The target is a gene transfer agent family protein.

Target sequence: MRPARSFVWPAGEHDFCLGIGELRALEQRSDAGCFVILTRLLTSQWKIDDVLQPIRLGLIGGGMDEREAQRTIDRALEIASPYSLAVPAATILHSFLMWDEEADQPGELKAGTEKAARRSRTEKQDGPSST

Starting nanobody, numbered sequentially along the chain: ELQLVESGGGLVQAGGSLTVSCAASGDISGIYIMGWSRQAPGKERELVAEIFLGIMTTYADTVKGRFTISRDNAKNTLYLQMNSLKPEDTAMYYCAARQLLGDLPAIHWGQGTQVTVSG

Predicted starting complex, target first:
């Protein structure tokens, strides 16, 4: 399981985690697959639940109980518009859907997975290395 | 196709400041993350800073408070302002962009710009 990640957002700094259970719950609430939800956020075609539920479920997966997570969302909406919250929503969701280039590397951001790092490696080095 | 060109690297004394730039050109549609990574000799590449959707910034712990990432959307140029530089900041600095092409994510890297901190 990917460990929780801390983000600074309009309601402060909190730990977030979207495990498989939270991702399935998100899909049920937003009526779409997680990548479609991310795409809606990235292209400004989001519904309100596409914004609020990644944050709320991320707080719950990060250790907050459901009532406290909802209160945190309510406080965030008093000080930030849903438009402003769409950015942290997308950031959180992206972090747990597309982490495999960064996650699982203990304390280092190694080229651990081949997905993102493969584009830099598939641009092969034609020049001589020390030889 | 999306192309990224870094510039602004150089030699600077410890405690000094330097700004590196990354110009994005070509097919810039669908970019949702731009960021900087660095690789020192004999070490793995490490993430330094990212800006998500041009708004939300994150930093590696080793650079927080000293480095600032920003983007000029009109010029499609990413900046990294580096203050209070230390010799351990010496590395090749790479610009990266994550782009959504339809429903397929892709990452692009620039060629890198060398930053050397003496002293």
């Amino acid at each position: 399981m990917r460990p929780a990640r801390s983000f600074v957002w309009p309601a402060g700094e909190h730990d977030f985690c979207l495990g498989i259970g939270e991702l399935r719950a998100l899909e049920q609430r937003s009526d779409a697959g997680c990548f479609v939800i991310l795409t809606r956020l990235l292209t400004s075609q989001w519904k309100i639940d596409d914004v609020l539920q990644p944050i709320r479920l991320g707080l719950i997966g990060g250790g907050m109980d459901e009532r406290e997570a909802q209160r945190t969302i309510d406080r965030a909406l008093e000080i930030a518009s849903p438009y402003s919250l769409a950015v942290p929503a997308a950031t959180i969701l992206h972090s747990f859907l597309m982490w495999d280039e960064e996650a699982d590397q203990p304390g280092e951001l190694k080229a651990g997975t081949e997905k993102a790092a493969r584009r830099s490696r598939t641009e092969k080095q034609d020049g001589p290395s020390s030889t | 196709e999306l192309q990224l060109v870094e510039s602004g690297g150089g030699l600077v004394q410890a405690g000094g400041s330097l700004t590196v730039s990354c110009a994005a050109s070509g097919d810039i549609s669908g970019i949702y993350i731009m960021g900087w990574s660095r690789q020192a000799p004999g070490k793995e590449r490490e993430l330094v800073a990212e800006i998500f959707l041009g708004i939300m910034t994150t930093y590696a712990d080793t650079v927080k408070g000293r480095f600032t990432i920003s983007r000029d959307n009109a010029k499609n140029t990413l900046y990294l302002q580096m203050n209070s530089l230390k010799p351990e900041d010496t590395a090749m600095y790479y610009c990266a962009a994550r782009q959504l092409l339809g429903d397929l994510p892709a990452i692009h890297w620039g060629q890198g710009t060398q930053v050397t901190v003496s002293g």

The structures and outcomes described here are predictions from a structural model, plausible but untested by experiment.

I'd call Met56→Leu, in the binder's CDR2, a predicted loser for binding the target. In the starting design, which serves as the reference, Met56 lies against target Phe7, Val87, Pro88 and Thr91. With leucine, the binder cannot be placed with confidence. The patch probably suits a long, flexible side chain better than a branched one of similar hydrophobicity. Met56 stays.

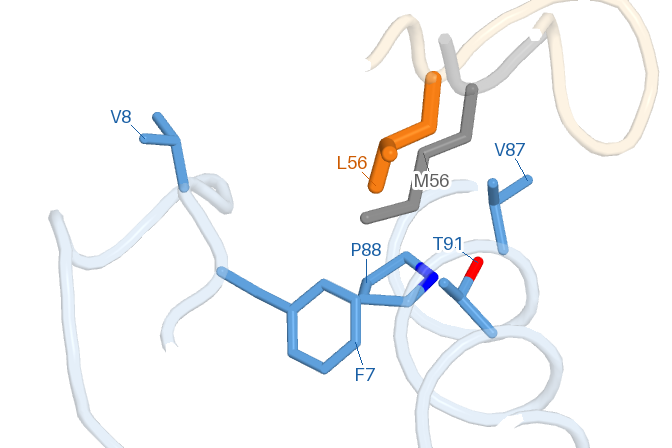
Met56→Leu, with the old side chain in gray, the new one in orange, and target Phe7, Val87, Pro88 and Thr91 in blue. Each close-up shows one of several predicted models, with close polar atoms joined by dashes; the text counts only contacts that most of the models share.

Against the reference, the Arg98→Leu variant loses on predicted affinity. This CDR3 arginine only grazes target His94, Glu101 and Glu102, yet the variant has no reliable pose. A shorter aliphatic side chain may offer too little reach or polarity for this partly acidic surface. The swap is dropped.

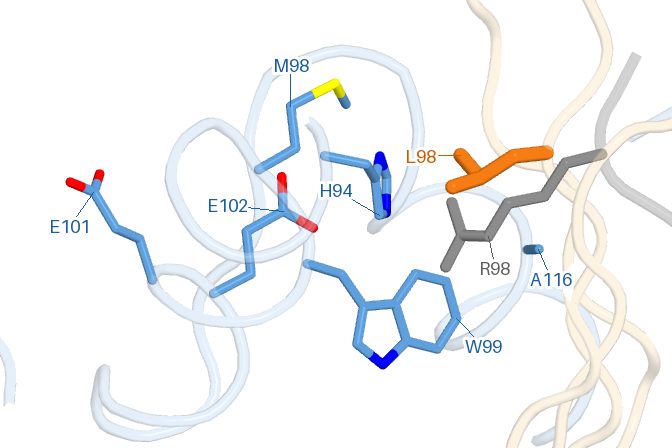
Arg98→Leu beside target His94, Met98, Glu101 and Glu102.

Introduced into this binder, Tyr32→Ala is a predicted setback for binding. Tyr32, in CDR1, rests on target Leu42 and His94 and hydrogen-bonds to the histidine. Alanine removes both ring and hydroxyl, and the binder's placement becomes uncertain. Either loss could be responsible, and the tyrosine stays.

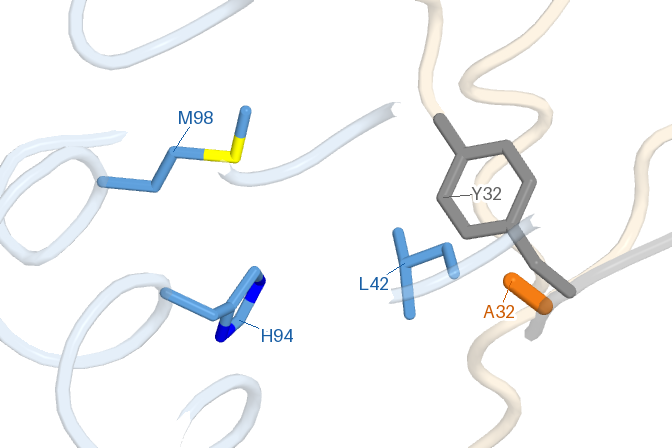
Tyr32→Ala with target Leu42, His94 and Met98.

The computed verdict on Pro105→Gly is reduced binding. The CDR3 proline contacts target Phe35 and Met98, while the glycine variant finds no convincing fit. Glycine gives up a hydrophobic ring and frees the backbone, so the cost may lie in both packing and loop shape. Pro105 is retained.

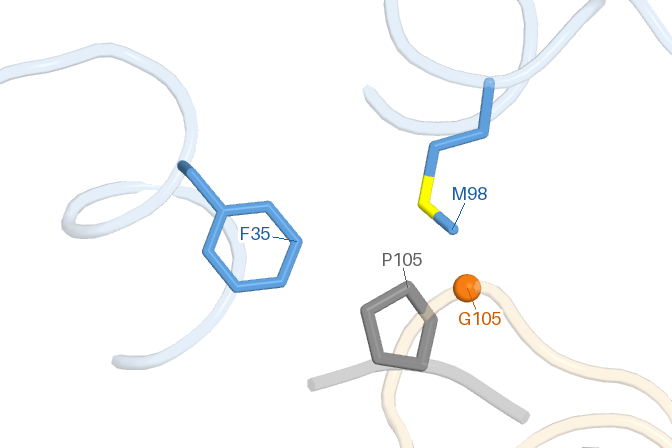
Pro105→Gly near target Phe35 and Met98, with the variant laid onto the earlier design's pose.

I'd call Ile55→Glu about neutral for predicted binding. Both side chains at this CDR2 position touch target Val87, though the pose shifts and binder Tyr32 loses its hydrogen bond to target His94. The methylene groups of glutamate may be enough for this modest contact. The reference keeps Ile55.

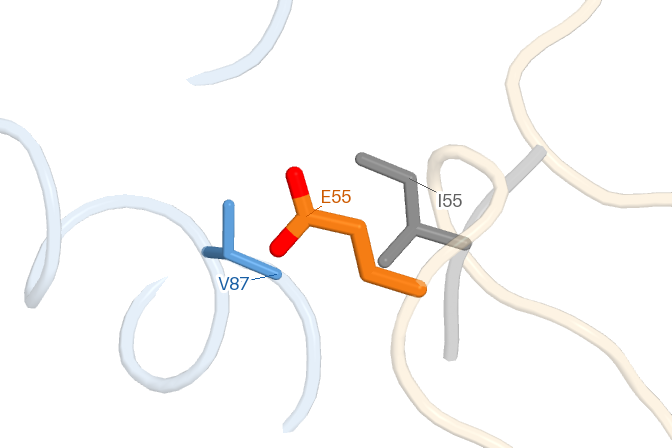
Ile55→Glu next to target Val87.

Against the reference, the Leu100→Met variant roughly ties on modelled affinity. Leu100, in CDR3, meets target Leu42, and methionine keeps that contact while reaching target Thr39. As the pose shifts, binder Arg45 meets target Pro106 and binder Arg98 forms a salt bridge with target Glu101, but the hydrogen bond from binder Tyr32 to target His94 disappears. The gains and the loss may offset each other. Leu100 stays.

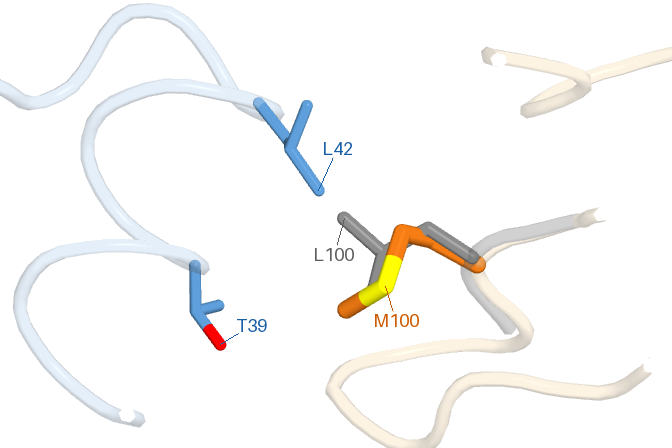
Leu100→Met with target Thr39 and Leu42, the old binder laid onto the new pose.

Introduced into CDR2, Phe52→His is an expected setback for binding. Phenylalanine sits against target Leu42, Ala90, Thr91 and His94, whereas histidine leaves the complex poorly defined. A smaller, more polar ring is probably a worse match for this largely nonpolar stretch of helical surface. Phe52 is kept.

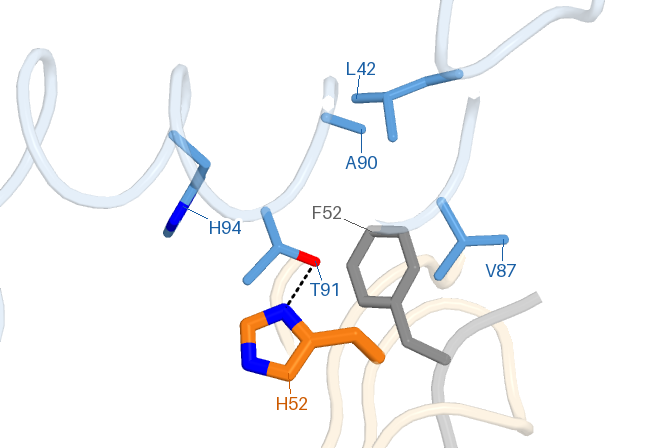
Phe52→His among target Leu42, Val87, Ala90, Thr91 and His94.

The verdict on Leu100→Ile is reduced predicted binding. Leucine's contact with target Leu42 gives way to an uncertain pose. Since methionine is tolerated here, shape is the likely issue: isoleucine branches next to the backbone, which may crowd the loop or misdirect the side chain. The reference is unchanged.

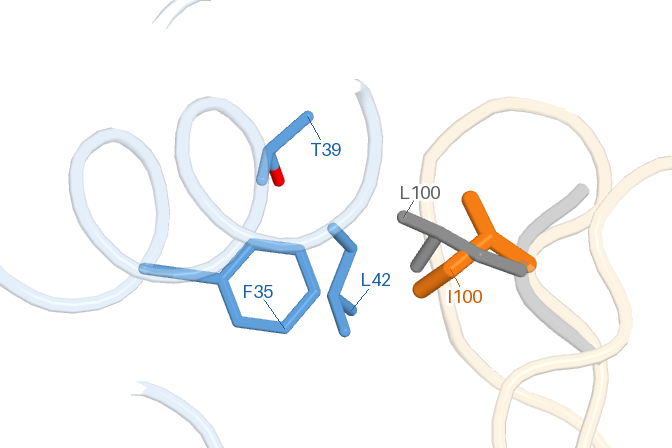
Leu100→Ile near target Phe35, Thr39 and Leu42, with the variant laid onto the earlier design's pose.

I'd call Tyr32→Thr a loser for modelled binding. As with alanine, no dependable pose emerges. Threonine has a hydroxyl, but it is probably too short to reproduce tyrosine's hydrogen bond to target His94 or its packing across that residue and target Leu42. Both swaps suggest a need for the ring's size and reach, and Tyr32 stays.

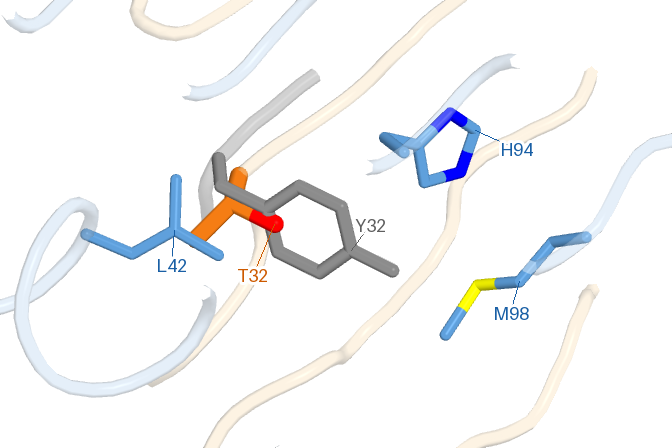
Tyr32→Thr with target Leu42, His94 and Met98.

Against the reference, the Arg98→Tyr variant wins on predicted affinity. Where arginine makes only glancing contact, tyrosine settles against target His94, Met98, Glu101 and Glu102 in a shifted pose. A broad, rigid ring with a polar tip seems to suit this mixed surface in a way leucine does not. The variant becomes the reference.

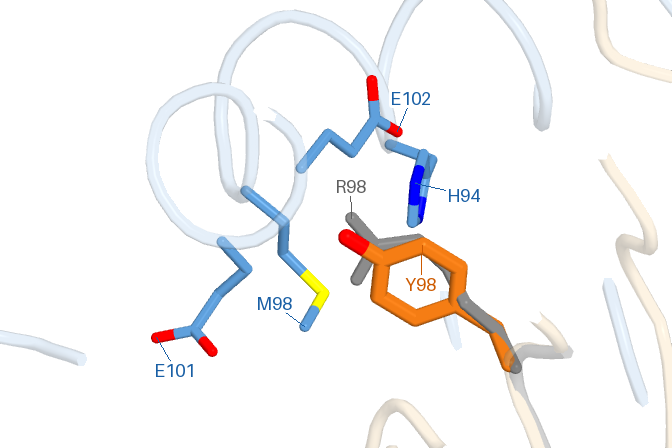
Arg98→Tyr with target His94, Met98, Glu101 and Glu102, the old binder laid onto the new pose.

Introduced into the Tyr98 binder, Ile107→Leu is a predicted improvement for binding. Isoleucine at this CDR3 position just brushes target Glu101 and Glu102, while leucine makes fuller contact with Glu101. The pose shifts, and binder Arg45 comes to rest on target Asp104. Moving the branch point outward may allow a closer fit. The reference now carries Tyr98 and Leu107.

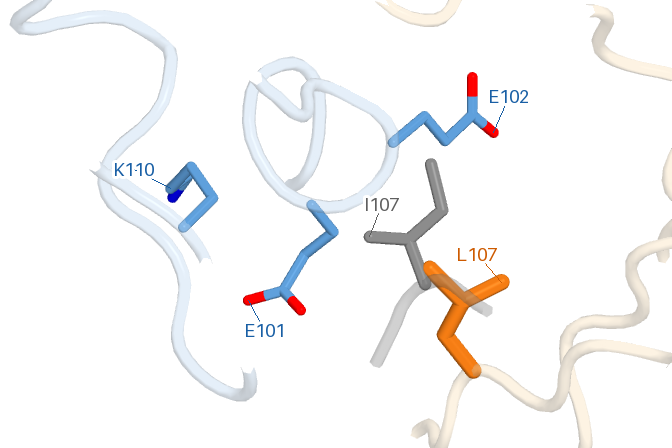
Ile107→Leu beside target Glu101, Glu102 and Lys110.

The computed verdict on Tyr98→His is greatly reduced binding. Tyrosine spans target His94, Met98, Glu101 and Glu102, but with histidine the binder has no trustworthy placement. Aromaticity alone appears insufficient, and the smaller, more polar ring probably cannot cover the same surface. Tyr98 stays.

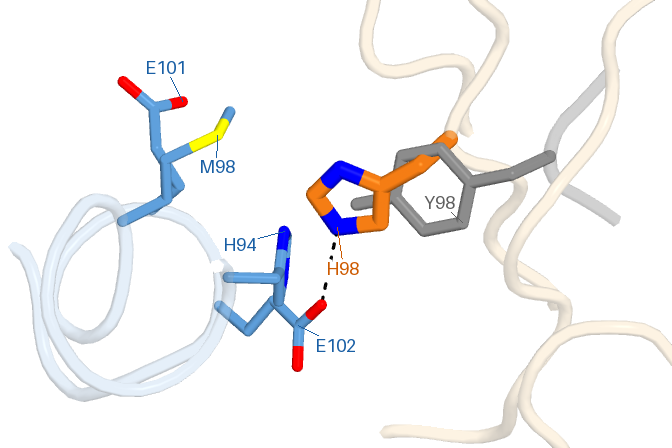
Tyr98→His with target His94, Met98, Glu101 and Glu102.

I'd call Ile55→Glu, repeated on the current reference, about neutral for predicted binding. Isoleucine now only skims target Val87, and glutamate makes better contact with it. The pose shifts, however, and binder Arg45 leaves target Asp104. Ties in both backgrounds suggest a tolerant position. Ile55 is retained.

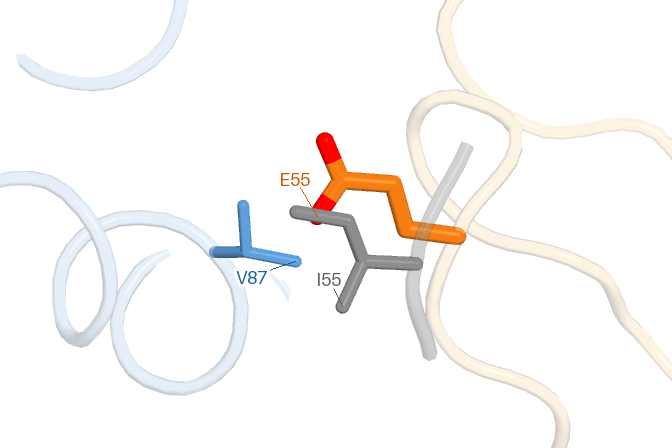
Ile55→Glu beside target Val87.

Against the reference, the Ala96→Lys variant wins on predicted affinity by a wide margin. Alanine, at the base of CDR3, has no consistent contact with the target. Lysine reaches target Glu102, lying against it and forming a salt bridge, and binder Trp109 in the framework gains contact with the same glutamate. The new positive charge may also ease repulsion between that glutamate and nearby binder Glu50. Lys96 joins Tyr98 and Leu107 in the reference.

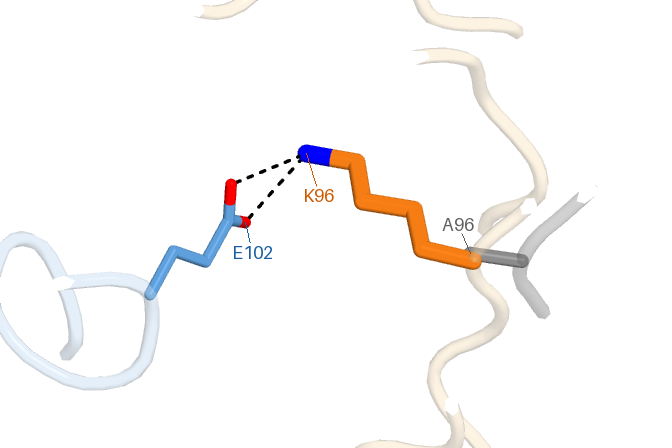
Ala96→Lys with target Glu102.

Introduced into this binder, Leu104→Val is predicted to be an essentially neutral change for binding. Neither side chain at this CDR3 position holds a stable contact with the target, which probably explains why shortening it matters little. The binder keeps Leu104.

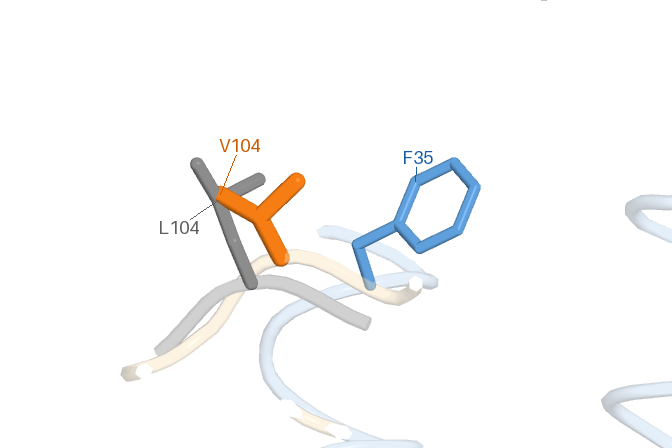
Leu104→Val shown with target Phe35.

The modelled verdict on Thr58→Ser is roughly unchanged binding. Threonine, in CDR2, leans on target Phe7. Serine keeps that contact and adds a hydrogen bond to target Arg5 as the pose shifts. The contacts do not explain why the extra bond brings no clear gain. Thr58 stays.

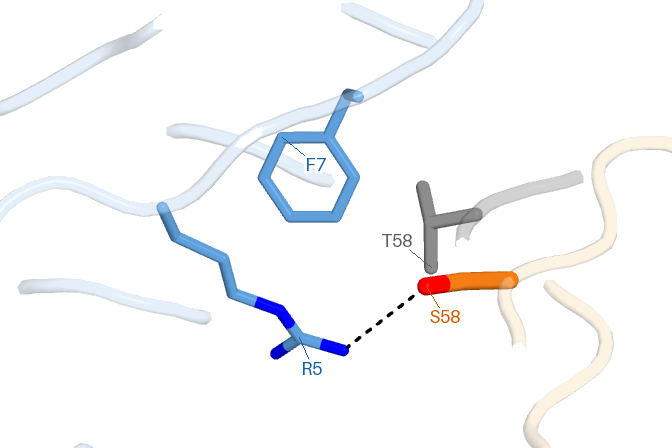
Thr58→Ser beside target Arg5 and Phe7.

I'd call Leu100→Glu a heavy loser for predicted binding. Glutamate still touches target Leu42, as leucine does, so the contacts alone do not account for the drop. A likely cause is the cost of partly burying a carboxylate against a hydrophobic side chain. Leu100 is retained.

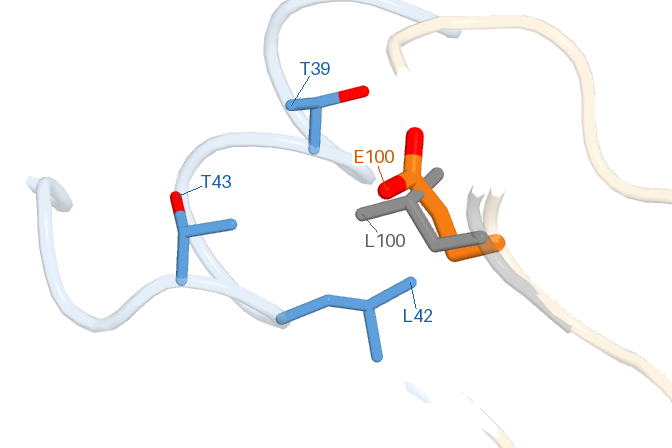
Leu100→Glu with target Thr39, Leu42 and Thr43.

The best design overall carries Ala96→Lys, Arg98→Tyr and Ile107→Leu. It is predicted to bind far better than the starting nanobody, although confidence in its modelled interface is only moderate.

Final sequence: ELQLVESGGGLVQAGGSLTVSCAASGDISGIYIMGWSRQAPGKERELVAEIFLGIMTTYADTVKGRFTISRDNAKNTLYLQMNSLKPEDTAMYYCKAYQLLGDLPALHWGQGTQVTVSG

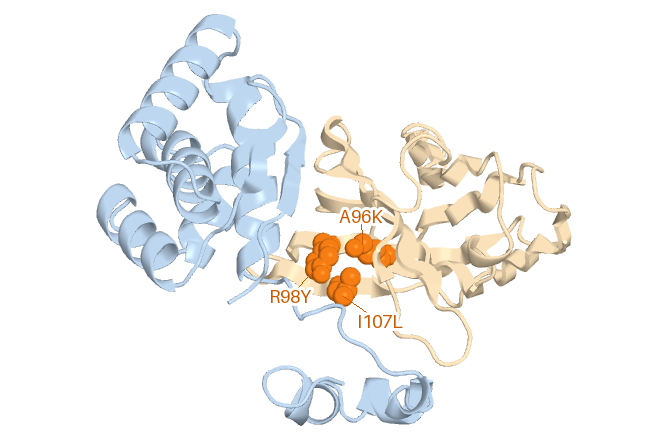
The whole final complex, with the target in pale blue, the binder in pale orange and the side chains that differ from the start as orange spheres.

The predictions favor a binder that covers the target's largely nonpolar helical face with closely fitting side chains. Binder Tyr32 supplies a large ring against target Leu42 and His94, plus a hydrogen bond to the latter, and binder Phe52 supplies a nonpolar ring against target Thr91 and His94. Flexible Met56 suits the target patch of Phe7, Val87, Pro88 and Thr91. Leucine or methionine at binder position 100 suits target Leu42, and binder Pro105 covers target Phe35 and Met98.

At the neighboring acidic loop, the predictions favor lysine at binder position 96 to pair with target Glu102, and leucine at 107 to lie along target Glu101 and Glu102. Tyrosine at binder position 98 links the two regions, contacting target His94 and Met98 and, in the final design, hydrogen-bonding to target Glu102.

Binder positions 55, 58 and 104 tolerate the swaps tried without clear benefit. The predictions argue against small side chains at 32, histidine at 52 or 98, leucine at 56 or 98, glycine at 105, and isoleucine or especially glutamate at 100.